The starting design was an 84-residue minibinder modelled against a bacterial ester cyclase. It rested on the target through its first, second and fourth helices and the loop after helix 1.

Target sequence: MTGERNKQIVARFYEQAINDRDLEAVDRYLSEGFVHNGEPRGRAGQRAAIALFLDAFPDLGHTIAFSLAEDDLVAARQGWEGTHAGSFLGVAPTGKRVSFTSTAVLRIEAGQIAEVWDEADMLSVLAQVGALKLGGGSGGKA

Starting binder: DEEELLEEFEVWLHFFNIDPEDLFDDLYDEAAEYAAEALGSGEDFDSDDDLDEEARRARARELIEFMPPPSRNLFRLVLDYLDR

Predicted starting complex, target first:
């Protein structure tokens, strides 16, 4: 089924690029003109972003809780975890363990990921590494 | 290298779809609370709602000195990015 094939493409990309730390997965699975959140970063731009993320969290792990497919779109609910062991948003490594989630919609074209729209709970990550207060330190602001 | 940090910061903002103005607002409120605690209230941050964006960033650079290092370093990076 095309939908199952598209979900497998997405799953293999994240497994190889993140869990296997194989940045050549970008060339295998992303289209040359890849677009992320409306920005045409291409393969090179996305490779650089993933490398930066892996530098900050060298043991970063990724899971897909579930995915749905319709036409050329895949929606995936994703989990992430890692240890803050490199510079992250200007915050020096804290050694703290972080866990967060994201949701992505990916468009598949000619067997490759052509575009991704994703949202991640990054304020939670900043709070987990101590760079921001959420809900407890400054009168309950979030 | 400061310019390199700002380029990496932009990659992070884009990768995680973070609006730096939202980060600014959250960090501004946090910095004002640290300053009020250190100075014993009498802050004029109730009147800060009337400041334009440039004046708010200038005020923020005064306030960040009251923050602990992780938050201060993040806020400085946000301010440097917004001033570009």
């Amino acid at each position: 089924m095309t939908g199952e094939r598209n979900k497998q493409i997405v799953a293999r990309f994240y497994e190889q690029a993140i869990n296997d730390r194989d940045l050549e997965a970008v060339d295998r699975y992303l289209s040359e003109g890849f677009v992320h959140n409306g920005e045409p970063r291409g393969r090179a731009g996305q490779r650089a972003a993933i490398a930066l993320f892996l530098d900050a969290f060298p043991d970063l792990g990724h899971t897909i809780a579930f995915s749905l497919a319709e036409d050329d779109l895949v929606a995936a609910r994703q989990g992430w975890e890692g240890t803050h062991a490199g510079s992250f948003l200007g915050v020096a490594p804290t050694g703290k363990r972080v866990s967060f989630t994201s949701t992505a919609v990916l468009r598949i074209e000619a067997g490759q990921i052509a575009e991704v729209w994703d949202e991640a709970d990054m304020l939670s990550v900043l709070a987990q590494v101590g760079a921001l207060k959420l809900g407890g330190g400054s009168g309950g602001k979030a | 290298d400061e310019e390199e940090l700002l380029e990496e910061f932009e990659v992070w903002l884009h990768f995680f779809n973070i609006d730096p103005e939202d980060l600014f607002d959250d960090l501004y409120d946090e910095a004002a609370e640290y300053a009020a605690e250190a100075l014993g209230s009498g802050e004029d941050f109730d009147s800060d709602d009337d400041l334009d964006e440039e004046a708010r960033r200038a005020r923020a650079r005064e306030l960040i000195e009251f923050m602990p290092p992780p938050s201060r370093n993040l806020f400085r990076l946000v301010l440097d990015y917004l001033d570009r």

On binder helix 1, V11, W12, F15 and F16 covered a hydrophobic target surface that included A49, L52, F53, L89 and M122. Helix 2 lay along the target's L132 and K133, and helix 4 met its L126 and A131. All structures and outcomes here were computed, so statements about binding describe predicted interface quality, untested by experiment.

Round 1 made the mutation N73Q in binder helix 4, where the asparagine only grazed the target's G90. The design ranked better than the start and became the current lead. Q73 hydrogen-bonded to the backbone of target A92, probably because its extra methylene let the amide reach that loop. Nearby, the binder's P70 and L74 gained packing on target G130 and A131, respectively.

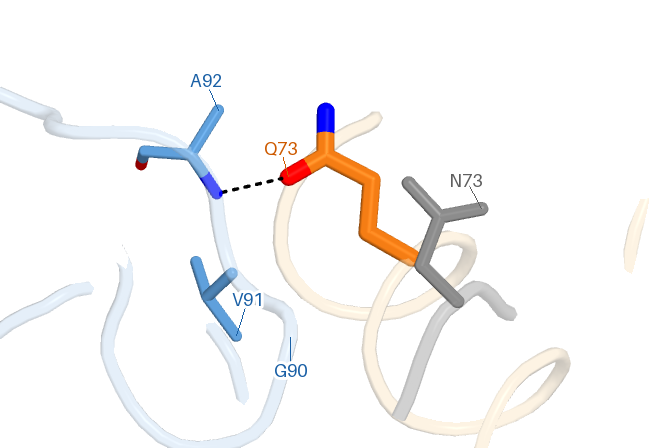
N73Q beside target G90, V91 and A92, with the old side chain gray, the new one orange and the target's residues blue. These views use one predicted model apiece and draw its polar contacts as dashes; the text counts only contacts that most of the models share.

In round 2, F9M replaced a helix 1 phenylalanine that packed against target L89. This was expected to enhance affinity, and it was carried forward. M9 kept that contact, while the binder's H14 gained packing and hydrogen bonds with target H36. A flexible methionine may have let the helix settle more comfortably.

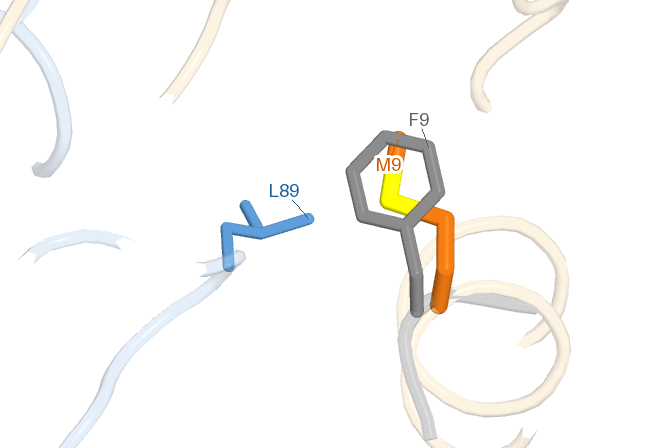
F9M next to target L89.

Round 3 tried E30Y in helix 2. The glutamate had lain against target L132 and K133 and hydrogen-bonded to the K133 backbone. The variant ranked worse than the current lead. Tyrosine kept the packing but lost the hydrogen bond, suggesting that bulk was a poor substitute for a well-placed polar group. The binder's F15 also lost contact with target F53.

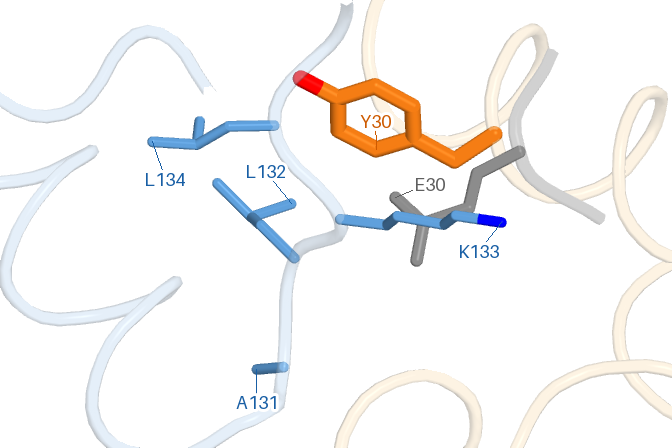
E30Y with target A131, L132, K133 and L134.

Round 4 combined L5Y/D46E/D49N/L74A. Binder L74 had packed against target L126 and A131, L5 had brushed S87, and the two loop aspartates had no lasting contact. Together the mutations were expected to reduce affinity. A74 only skimmed the target, the other new residues held no contact, and binder N17 lost hydrogen bonds to target N37 and D118. Shrinking the leucine plausibly left a hydrophobic gap, although that mutation was not tested alone.

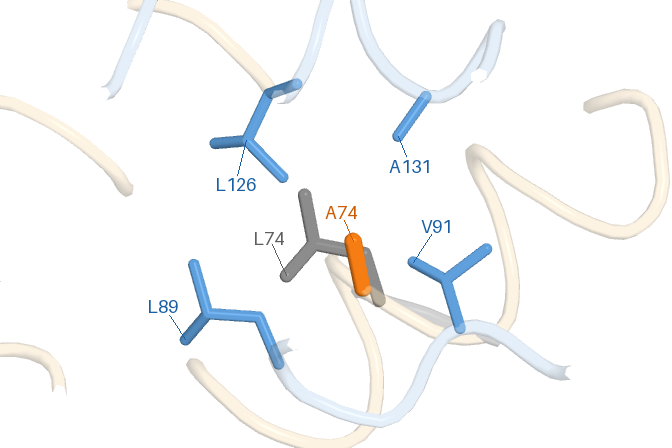
L74A among target L89, V91, L126 and A131.

Round 5 returned to the glutamate beside target L132 and K133 with E30N. The ranking was about the same, and the current lead stayed. Asparagine gave up the L132 packing but preserved the K133 packing and backbone hydrogen bond. Read alongside the tyrosine, this suggested that the bond mattered more than the negative charge.

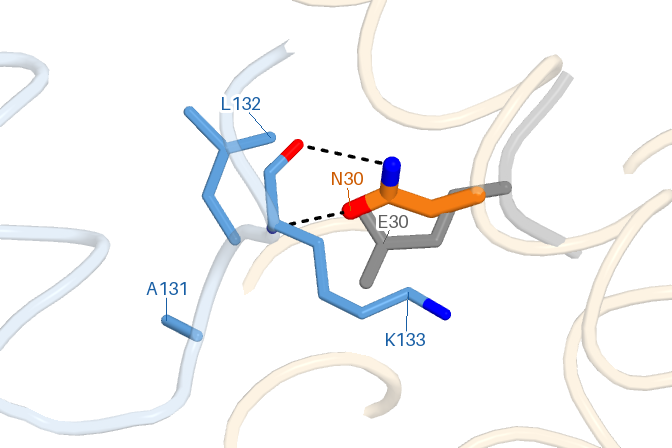
E30N beside target A131, L132 and K133.

Round 6 altered helix 2 with D25N/D26H/E30K/E33Q. Besides the E30 contacts, D26 and E33 lightly touched target L132 and K133, respectively, while D25 made no stable contact. This set ranked worse. H26 packed on L132, but binder L27 lost that contact, Q33 held none, and K30 no longer bonded to the target backbone. Placing a lysine near target K133 may have been unfavorable, though the other mutations could have contributed.

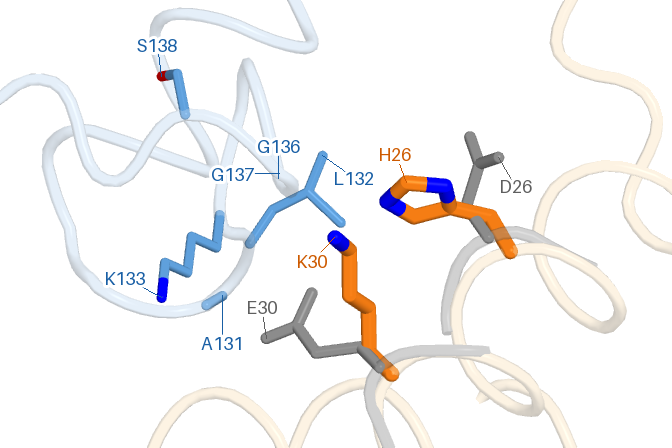
E30K and D26H near target L132, K133 and G136.

D29K, in round 7, reversed the charge of a helix 2 residue with no persistent target contact. Expected affinity was essentially unchanged. The lysine also stayed unengaged, which probably explained why the charge mattered so little.

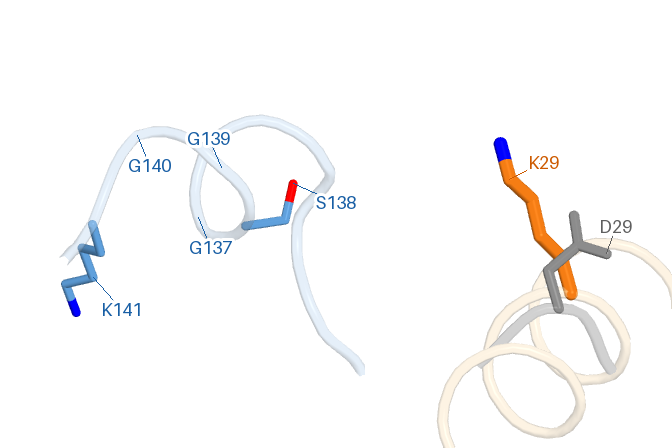
D29K with the target stretch from G137 to K141.

Round 8 introduced D46W in a binder loop, where the aspartate lay clear of the interface. It ranked level with the current lead. Tryptophan found no partner either, so its large surface apparently had nothing to bury itself against.

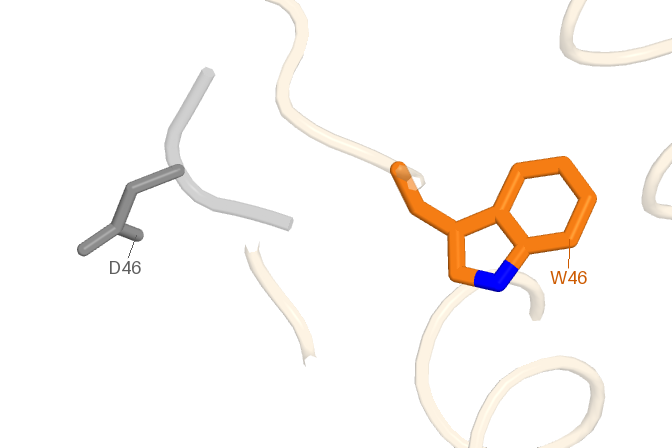
D46W, with the old binder laid onto the new pose and no target residue near enough to draw.

Round 9 brought H14F/F15L/D25V/Y34R. Binder H14 had hydrogen-bonded to target H36 and E39, F15 had packed against H36, A49 and F53, and Y34 against K133, while D25 was free. The combination was expected to reduce affinity. F14 gained packing and a backbone bond but could not make histidine's side-chain bonds, L15 no longer reached target F53, and R34 put positive charge beside target K133. Binder N17 and S71 also lost hydrogen bonds. Any of these could have contributed.

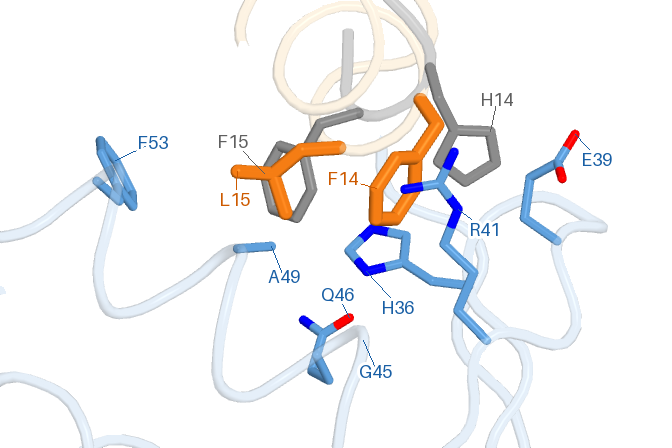
H14F and F15L facing target H36, E39, R41, A49 and F53.

In round 10, D46E lengthened the binder's unengaged loop aspartate. The ranking hardly moved, and the glutamate made no lasting contact. This made it an unlikely cause of the decline in round 4.

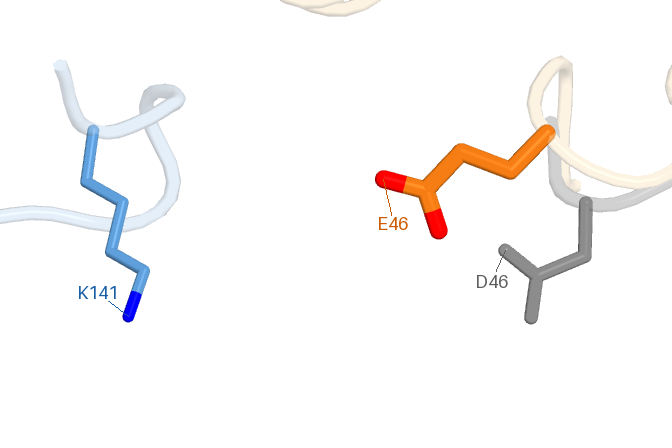
D46E with target K141.

Round 11 tested D26Q, at the helix 2 position that grazed target L132. No real change in affinity was expected. Q26 and binder L74 both gained packing on L132, while binder F15 lost target F53. The shifts may have cancelled, or simply been too minor to matter.

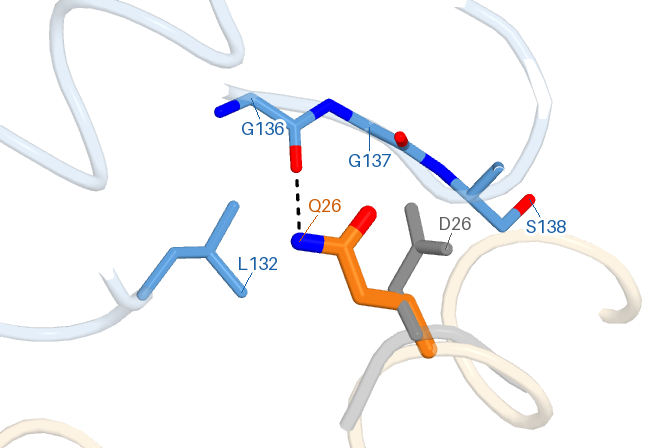
D26Q near target L132, G136, G137 and S138.

Round 12 made D29E, again where the binder's aspartate had no settled partner. The design ranked about even with the current lead. Glutamate stayed off the target, as lysine had, and binder H14 lost packing on target H36 at no evident cost.

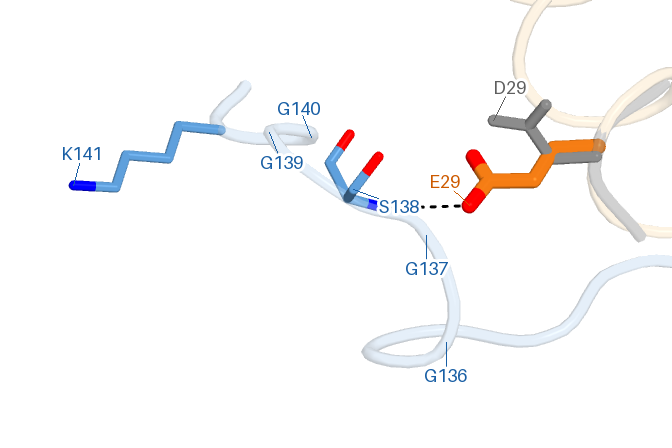
D29E with the target stretch from G136 to K141.

Round 13 grouped D22E/D26S/D46Q/S71N. Binder S71 had hydrogen-bonded to the backbone of target G130 and A131, D26 had skimmed L132, and the other two had no regular contact. The result ranked worse. N71 still packed on A131 but made neither bond, and the remaining new residues were off the target. Serine's short hydroxyl probably fitted this loop better than an amide, though the grouping left that unproven.

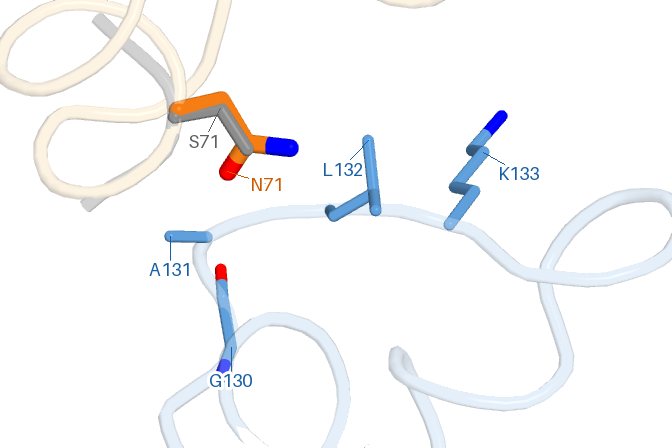
S71N against target G130, A131, L132 and K133.

Round 14 applied W12Q/D26M/E30N/E33R. Binder W12 had spread across target L52, F53, A56, F88 and L89. E30 held the K133 backbone, while D26 and E33 sat at the fringes of L132 and K133. The set was expected to enhance affinity and became the current lead. Q12 hydrogen-bonded to the backbone of target L89, M26 packed on L123 and L132, N30 kept the K133 bond, and R33 bonded to the G136 backbone. The binder's L13, F15 and F16 gained packing on target L89, I50 and F88, respectively, although H14 lost packing and a bond with H36. These neighbors may have compensated for the missing tryptophan. E30N alone had been neutral, but the credit could not be divided among the other mutations.

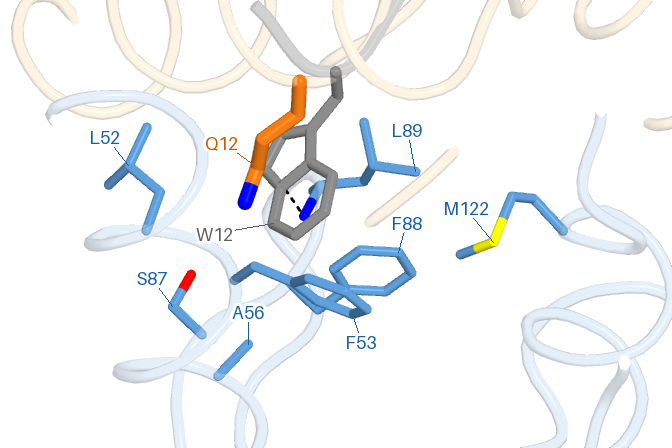
W12Q amid target L52, F53, A56, F88 and L89.

In round 15, S41A removed a hydroxyl from a binder loop residue that had no stable target contact. It ranked much like the current lead and was not kept. Alanine likewise touched nothing, consistent with a position outside the interface.

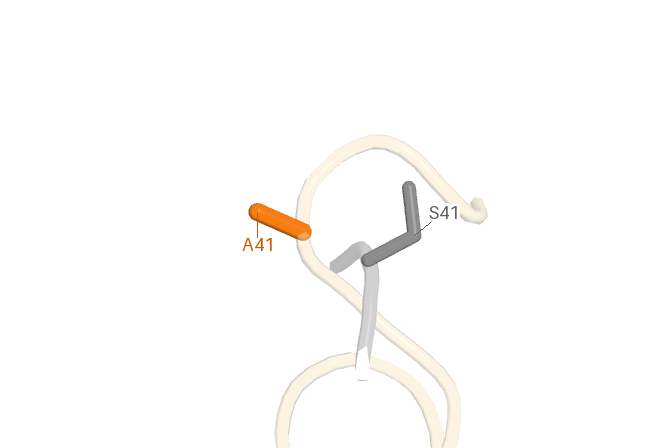
S41A, with no target residue near enough to draw.

Round 16 tried Q12M/F15I/F16T/N30E. Binder Q12 and N30 had bonded to the backbone of target L89 and K133. F15 had packed against target Q46, A49, I50 and F53, and F16 against F53, F88 and M122. This variant ranked worse. M12 gained hydrophobic packing but lost the hydrogen bond, I15 touched target H36 but left Q46 and I50, and T16 retained only M122. Since E30 kept its bond, the helix 1 mutations were the likelier cause, perhaps through the loss of both aromatic rings.

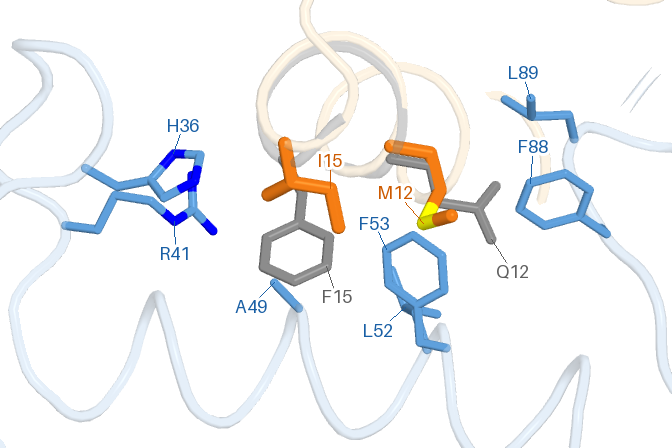
F15I and Q12M with target H36, A49, L52, F53, F88 and L89.

The best design overall was that of round 14, carrying F9M/W12Q/D26M/E30N/E33R/N73Q. It ranked far better than the start, and its interface was predicted with confidence.

Final binder: DEEELLEEMEVQLHFFNIDPEDLFDMLYDNAARYAAEALGSGEDFDSDDDLDEEARRARARELIEFMPPPSRQLFRLVLDYLDR

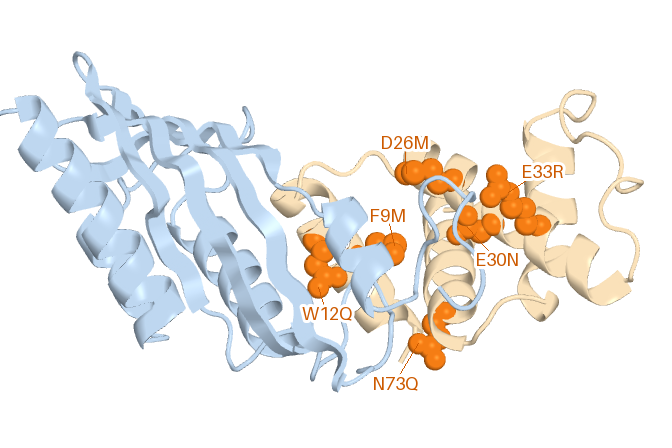
The final complex, with the target pale blue, the binder pale orange and side chains that differ from the start as orange spheres.

For this target, the predictions favored hydrophobic packing bordered by hydrogen bonds to exposed loop backbone. The best binder placed aromatic F15 and F16 over target F53, flexible M9 against L89, and aliphatic M26, L27 and L74 against the patch formed by target L123, L126, A131 and L132. Its polar anchors were Q12, N30, R33, S71 and Q73, which reached the backbone of target L89, K133, G136, G130 and A131, and A92, respectively. Single mutations best supported methionine at binder position 9, glutamine at 73, and glutamate or asparagine rather than tyrosine at 30. Grouped mutations argued more tentatively against shrinking F15, F16 or L74, replacing H14 or S71, or putting positive charge at 30 or 34 beside target K133. Binder positions 29, 41 and 46 stayed off the target and offered no predicted gain with the residues tried.